Client: Which surface of the target, a DUF1579 domain-containing protein from Ktedonosporobacter rubrisoli, does this nanobody cover?

Consultant: It covers a largely hydrophobic patch of strands, the neighbouring loops and a short helix. All structures and effects here are computed, from comparisons of predicted interfaces, and none is measured.

Client: Here are the sequences, numbered sequentially rather than by an antibody scheme.

Target: MEKSENKFKRRKIVMALKGSWRNQYGSQLEITDESNGRIAGWFRSKVDGRIKGHEIAIVGVHQENLISFVLNGSPYTKFVVSWTGMLREGRIETLFTLVASERLTAEAEGAPARNQQLGPWEATTVGADVFERIS

Starting nanobody: QVQLQESGGGLVQPGGSLRLSCAASGSLKDINRVGWYRQPPGKQREWVATIRQSGSIHYADSVKGRFAISRDNAKNTVYLQMNDLKPEDTAVYYCNAMLSLSESWGQGTQVTVSS

Folding the sequences together gives this model.
């Protein structure tokens, strides 16, 4: 019976995605719920000026140590971000994709700014985010 | 936030060449995407070229075959080699970078192609 209880404890620890995490840029990920294969929490960017300092909701899914979650930049900016990856050796190793469809630009000096649609090679940013637990 | 400083603009005759530099604060190898944009007189800023962290490179049709983007991670600098310049290439050229979720712009450098 002791082996069964220890195995149960080890499984809970191994599957624990909840808590506070920090990526290599200093941005914080808080996973507040991981029940029923779902992910909920918030993300706070250290480096992105338009969302910097704001807690932006994240939602997603997980299957054991596999995780995927998304962020809507509204109302601060017009982008969405997805992360997909896995918990491995105490780190959540992800690839992210950021997509923005438009940017506010002026046609000429002194002219009113208007939204400019972004072409495919400027609309999308991809990168790697590695989150390490901080609690 | 990454700071970007363009240099290398100037006056050049049609058919000439010019090389722009974009110096980045911090480590360029950590920057997810660097792009060159230009704003011709009286027009919207338009995309010119992109180099991604992976090394993937893409160009606007109007400059393909004449411009070459490259990077030197040791110098934290991205370059735009512009060959066979035409009057329609006259613009203020801007460097743009994505670090994490953050977009940054340089102040711009003027390129004028005139006889």
């Amino acid at each position: 019976m002791e082996k069964s209880e220890n195995k149960f404890k080890r499984r809970k620890i191994v599957m624990a995605l909840k808590g506070s995490w920090r990526n290599q840029y200093g941005s914080q990920l808080e996973i507040t719920d991981e029940s029923n294969g779902r992910i909920a929490g918030w993300f706070r960017s250290k480096v992105d000026g338009r969302i910097k300092g704001h807690e932006i909701a994240i939602v997603g899914v997980h299957q054991e140590n596999l995780i995927s979650f998304v962020l809507n930049g509204s109302p601060y900016t017009k982008f969405v971000v997805s992360w997909t990856g896995m918990l491995r050796e105490g780190r959540i190793e992800t690839l992210f994709t950021l997509v923005a469809s438009e940017r506010l630009t002026a046609e000429a000096e002194g002219a009113p700014a208007r939204n400019q649609q972004l072409g495919p090679w400027e609309a999308t940013t991809v990168g790697a985010d590695v989150f390490e637990r901080i609690s | 936030q990454v700071q970007l400083q363009e240099s290398g603009g100037g006056l050049v005759q049609p058919g000439g060449s010019l090389r722009l530099s974009c110096a980045a604060s911090g480590s360029l190898k950590d920057i997810n995407r660097v792009g060159w944009y230009r704003q011709p007189p009286g027009k919207q800023r338009e995309w010119v070229a992109t180099i991604r962290q992976s090394g993937s490179i893409h160009y606007a049709d109007s400059v393909k075959g004449r411009f070459a983007i490259s990077r030197d991670n040791a110098k934290n600098t991205v370059y735009l080699q512009m060959n066979d310049l035409k009057p329609e290439d006259t613009a203020v050229y801007y460097c743009n970078a994505m670090l994490s979720l953050s977009e940054s712009w340089g102040q711009g450098t003027q390129v004028t192609v005139s006889s």

What does the first round, D30M+R52Y, do?

Consultant: Predicted affinity increases, so this becomes the parent, the design that further changes build on. In CDR1, Met30 keeps the backbone hydrogen bond to target Tyr25 and adds packing against it and Gln24. In CDR2, Arg52 bonded to the backbone of target Trp121 and Thr124; Tyr52 keeps the Thr124 bond and lies against Trp121 and Val126. Added nonpolar contact probably helps, though neither change can be credited alone.

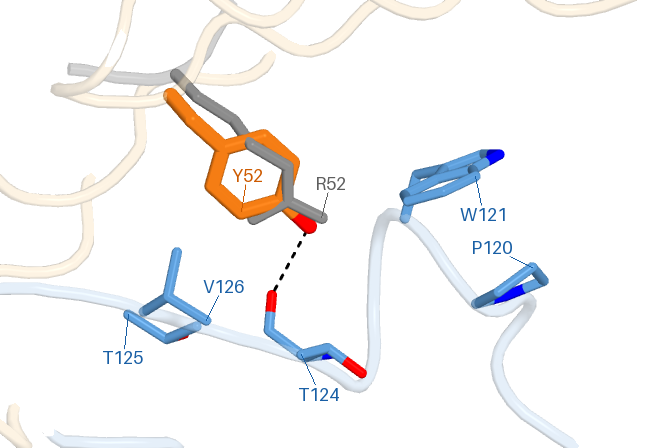
R52Y, with the old side chain gray, the new one orange, and target residues including Trp121, Thr124 and Val126 blue. Dashes in these pictures mark polar contacts in a single prediction; the text follows the consensus of the predictions, so the two can differ.

Client: What about L101R, in CDR3?

Consultant: It is predicted to impair binding, and the parent stays. Leu101 sits in a target pocket lined by Phe43, Phe79, Val81, Phe96 and Leu98. Arginine forms salt bridges with target Asp48 and Asp129 but loses Phe43 and Phe96. Those pairings apparently do not repay the cost of putting a charge in such oily surroundings.

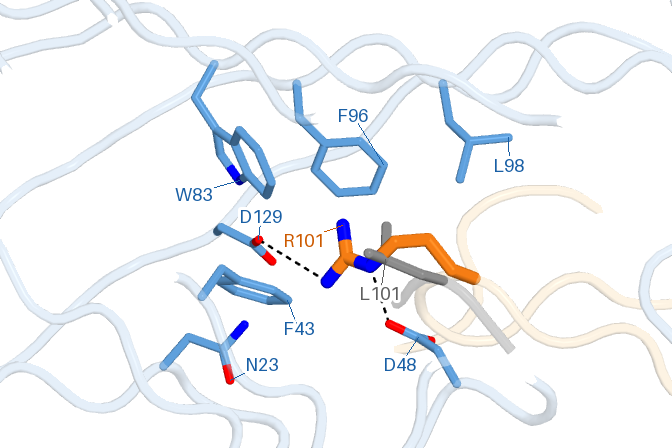
L101R among target Phe43, Asp48, Phe96 and Asp129.

Client: And L99I?

Consultant: Predicted affinity is essentially unchanged, so Leu99 stays. Both isomers rest against target Tyr25, which suggests this CDR3 contact is indifferent to where the side chain branches.

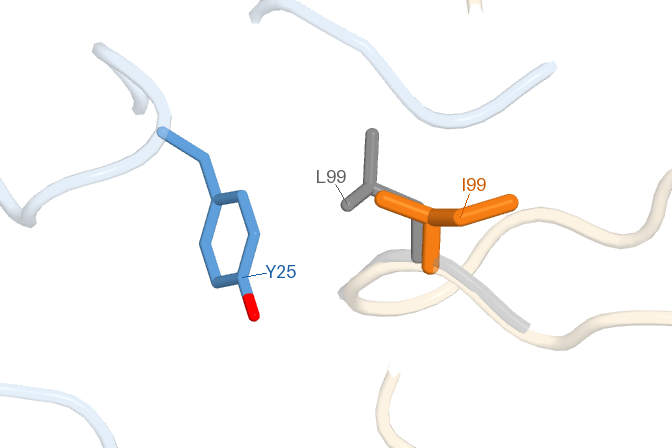
L99I beside target Tyr25.

Client: How does R33N+L101Q fare?

Consultant: Predicted affinity decreases sharply, and the pair is dropped. In the parent, CDR1's Arg33 hydrogen-bonds to target Thr125 and the backbone of Glu122 and Thr124. The variant cannot be placed reliably, so its contacts are unknown. Asparagine may be too short for those bonds, and glutamine too polar for the pocket.

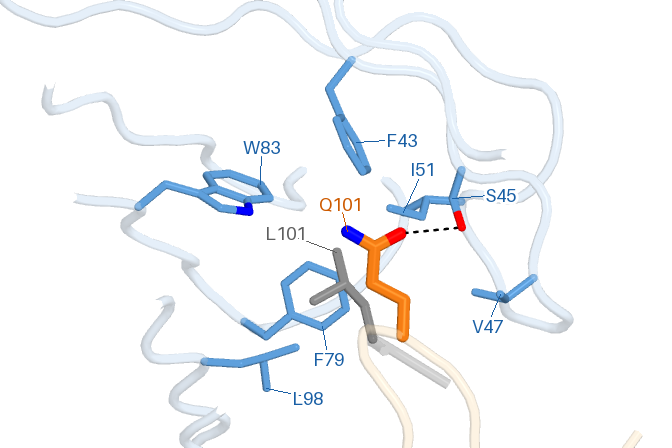
L101Q with target Phe43, Phe79, Trp83 and Leu98.

Client: What happens with L101F?

Consultant: This change is predicted to improve binding, and it joins the parent. Phe101 keeps all the leucine's contacts and also reaches target Trp83. A larger, flat, nonpolar ring seems to fill this aromatic pocket more completely.

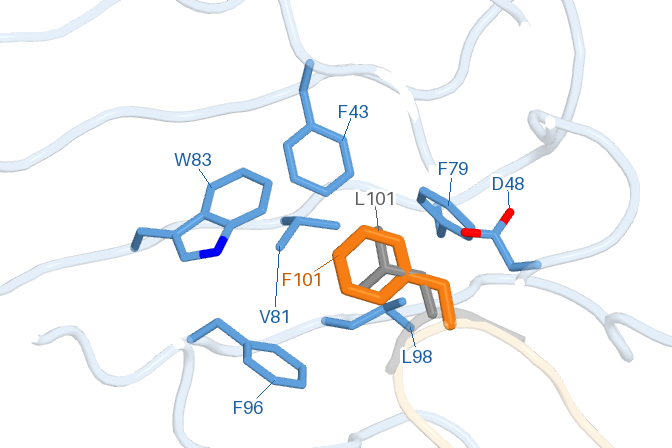
L101F among target Phe43, Phe79, Trp83 and Phe96.

Client: The next round is S100A+F101W.

Consultant: A large decrease in predicted affinity follows, leaving the parent as it is. Ala100 touches target Tyr25 as serine did, and Trp101 keeps the pocket contacts while adding Ile51. However, binder Met98 loses target Leu104, and binder Glu103 loses its bonds to the backbone of Leu104 and Thr105. The bulkier ring may displace CDR3, although the alanine could contribute.

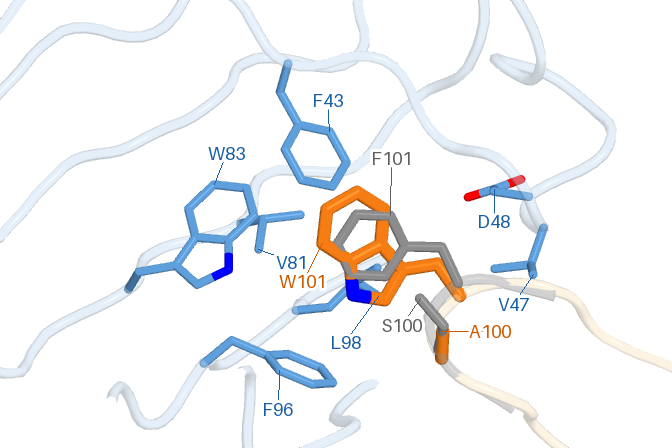
S100A+F101W with target Val47, Asp48, Trp83 and Phe96.

Client: And N32Q+F101Y?

Consultant: Together they are predicted to impair binding severely, and neither is kept. In CDR1, Gln32 reproduces the asparagine's contacts with target Tyr25, Phe96 and Thr125. Tyr101 gains Ile51 and a hydrogen bond to Asp129 on the target, but leaves Val81 and Asp48. Burying a hydroxyl may be costly, yet the longer glutamine cannot be ruled out.

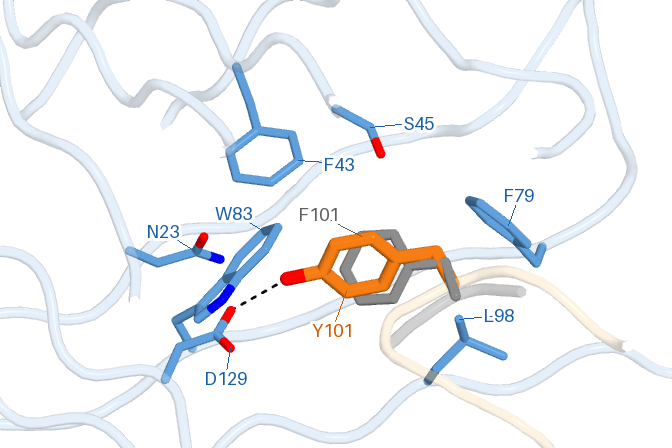
F101Y with target Phe43, Trp83 and Asp129.

Client: What does T50I+H58K do in CDR2?

Consultant: Predicted affinity decreases greatly, so the parent stands. Ile50 trades the threonine's hydrogen bond to the backbone of target Trp121 for packing against Trp121 and Glu122. Lys58 touches Trp121, as histidine did. Nearby, binder Tyr52 gives up its Trp121 packing and shifts its bond from the Thr124 backbone to that of Trp121, while binder Arg33 loses target Thr125. The pair appears to disturb the fit around the helix.

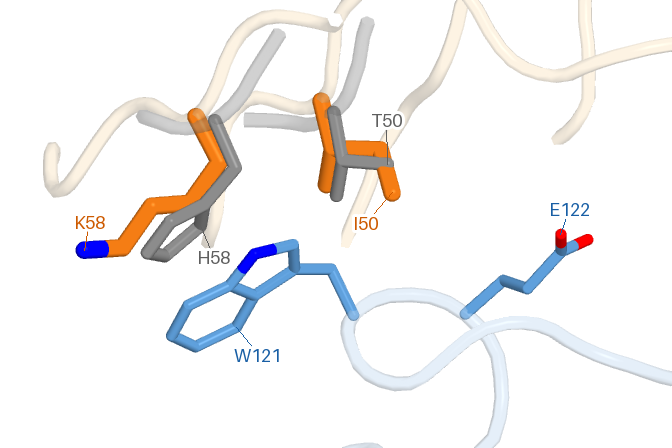
T50I+H58K beside target Trp121 and Glu122.

Client: How about Y52V+H58V?

Consultant: This round is predicted to impair binding heavily and is discarded. Val52 has no lasting contact with the target, and Val58 only grazes Trp121, against which both original rings lay. Binder Arg33 also loses target Glu122. The valines are probably too short to reach the helix properly.

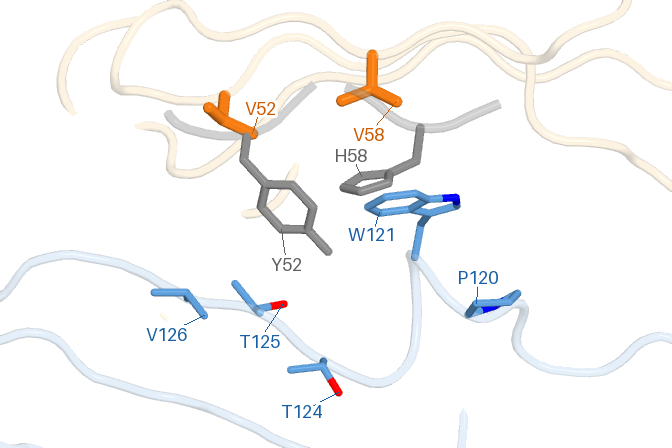
Y52V+H58V with target Trp121, Thr124 and Val126.

Client: What comes of F101V+E103F?

Consultant: Predicted affinity decreases steeply, and the parent is retained. No dependable bound arrangement emerges, so I can only reason from what is removed. Valine would likely underfill the pocket, and phenylalanine cannot replace binder Glu103's salt bridge to target Arg103 or its side-chain hydrogen bonds to Leu104 and Thr105.

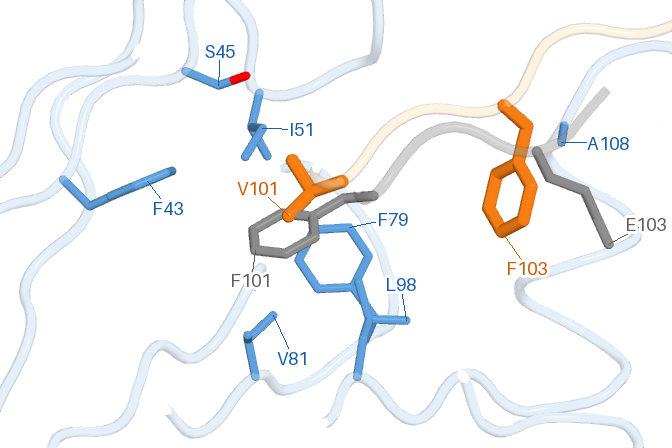
F101V+E103F with target Phe43, Phe79, Leu98 and Ala108.

Client: And R33P+Q53N?

Consultant: The pair is predicted to impair binding greatly and is not carried forward. Its position on the target is uncertain too. Proline cannot make Arg33's hydrogen bonds and may distort CDR1. Binder Gln53 only brushes target Val126, Gly127 and Ala128, so proline is the likelier cause, though that is an inference.

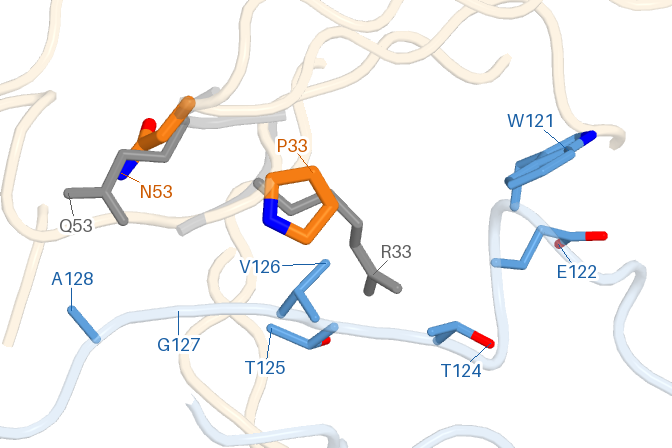
R33P+Q53N laid onto the parent's pose, with target Glu122, Thr124, Thr125 and Val126.

Client: What about N96I+L99F, both in CDR3?

Consultant: Again predicted affinity decreases by a wide margin, and the parent remains. Before the changes, Asn96 lightly touches target Arg103 and Leu99 lies against target Tyr25. The variant has no trustworthy placement, and these modest contacts do not explain so large a loss.

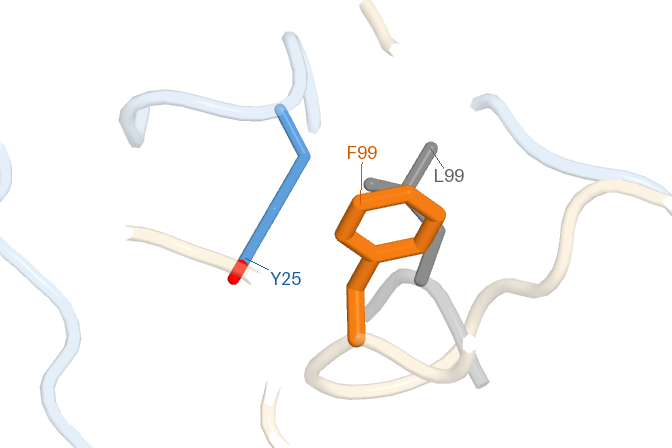
L99F beside target Tyr25.

Client: How does H58Y+S100G turn out?

Consultant: It is predicted to impair binding strongly, so both are set aside. Tyr58 still meets target Trp121, but binder Tyr52 no longer does. Gly100 keeps only a trace of the serine's contact with target Tyr25, and binder Met98 and Glu103 lose target Leu104. Crowding at the helix or a more flexible CDR3 could be responsible.

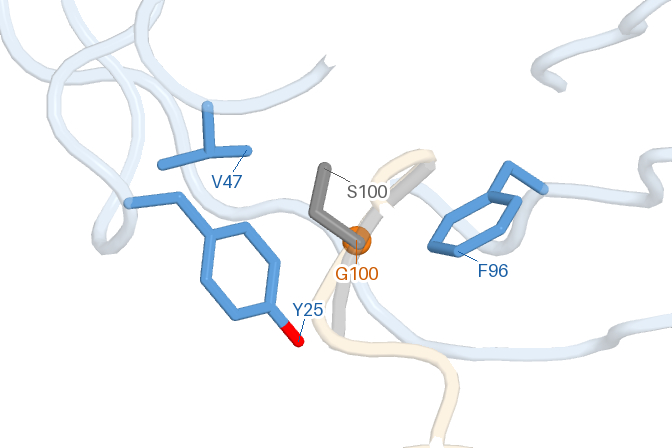
S100G with target Tyr25, Val47 and Phe96.

Client: What does R33K+L99R do?

Consultant: Predicted affinity increases, making this the new parent. Lys33 keeps the bonds to the backbone of target Glu122 and Thr124, adds one to that of Trp121, and packs against Thr125 instead of bonding to it. It also avoids the old arginine's closeness to the like-charged target Arg103. Arg99 lies against target Tyr25, as leucine did. Better backbone bonding and less repulsion are plausible reasons, but the two changes are not tested separately.

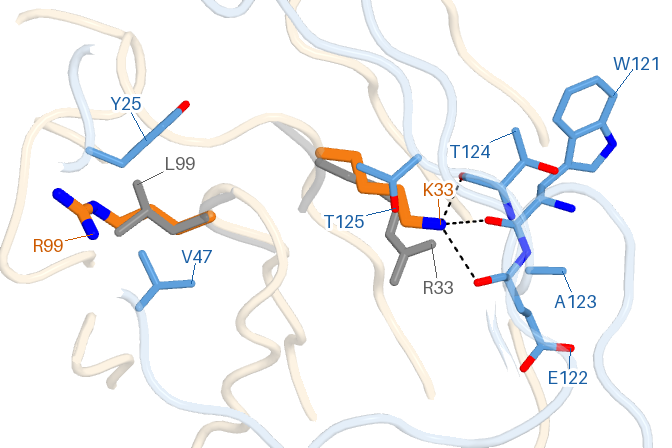
R33K+L99R with target Tyr25, Trp121, Glu122 and Thr124.

Client: And Y52L?

Consultant: Predicted affinity decreases, so Tyr52 stays. The tyrosine packs against target Trp121 and Thr124 and bonds to the Thr124 backbone, whereas leucine makes no consistent contact. Binder Tyr37 and Thr50 also lose their hydrogen bonds to the helix. As with valine, the side chain seems to lack the reach and polar tip this site favors.

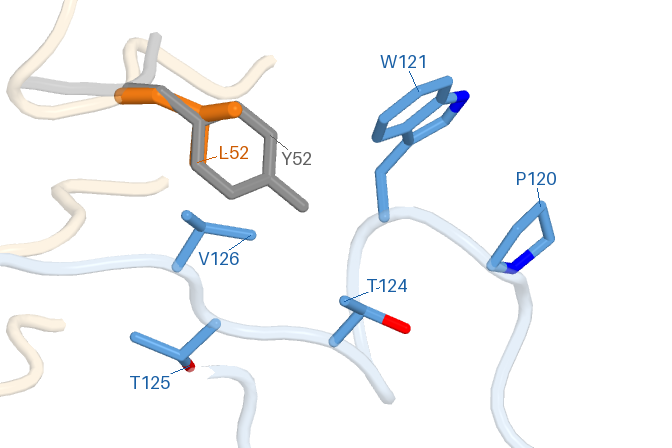
Y52L with target Trp121, Thr124 and Val126.

Client: Which design comes out best overall?

Consultant: The one carrying D30M+R33K+R52Y+L99R+L101F. Its predicted affinity is far above that of the start, and its interface is modelled with confidence.

Its sequence is: QVQLQESGGGLVQPGGSLRLSCAASGSLKMINKVGWYRQPPGKQREWVATIYQSGSIHYADSVKGRFAISRDNAKNTVYLQMNDLKPEDTAVYYCNAMRSFSESWGQGTQVTVSS

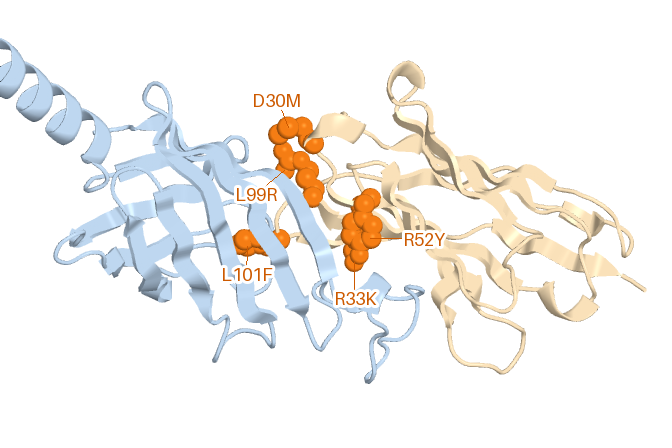
The whole final complex, with the target pale blue, the binder pale orange and side chains that differ from the start as orange spheres.

Client: So what does this target want from a binder?

Consultant: The predictions favor phenylalanine at binder position 101, filling the hydrophobic pocket. Leucine serves less well and arginine worse still, while valine, glutamine, tyrosine and tryptophan appear only in pairs that fare badly.

At the target's helix, they favor a long hydrogen-bond donor such as lysine at binder position 33, with Thr50, Tyr52 and His58 gathered around target Trp121. Binder Met30, Ser100 and Arg99 cover target Tyr25, though position 99 also accepts leucine or isoleucine, and binder Glu103 supplies an acidic partner for target Arg103.

They argue against a charge in the pocket and aliphatic side chains at binder position 52. Less certainly, since the evidence comes from paired changes, they also disfavor shortening residue 33 or replacing Thr50, His58, Ser100 or Glu103.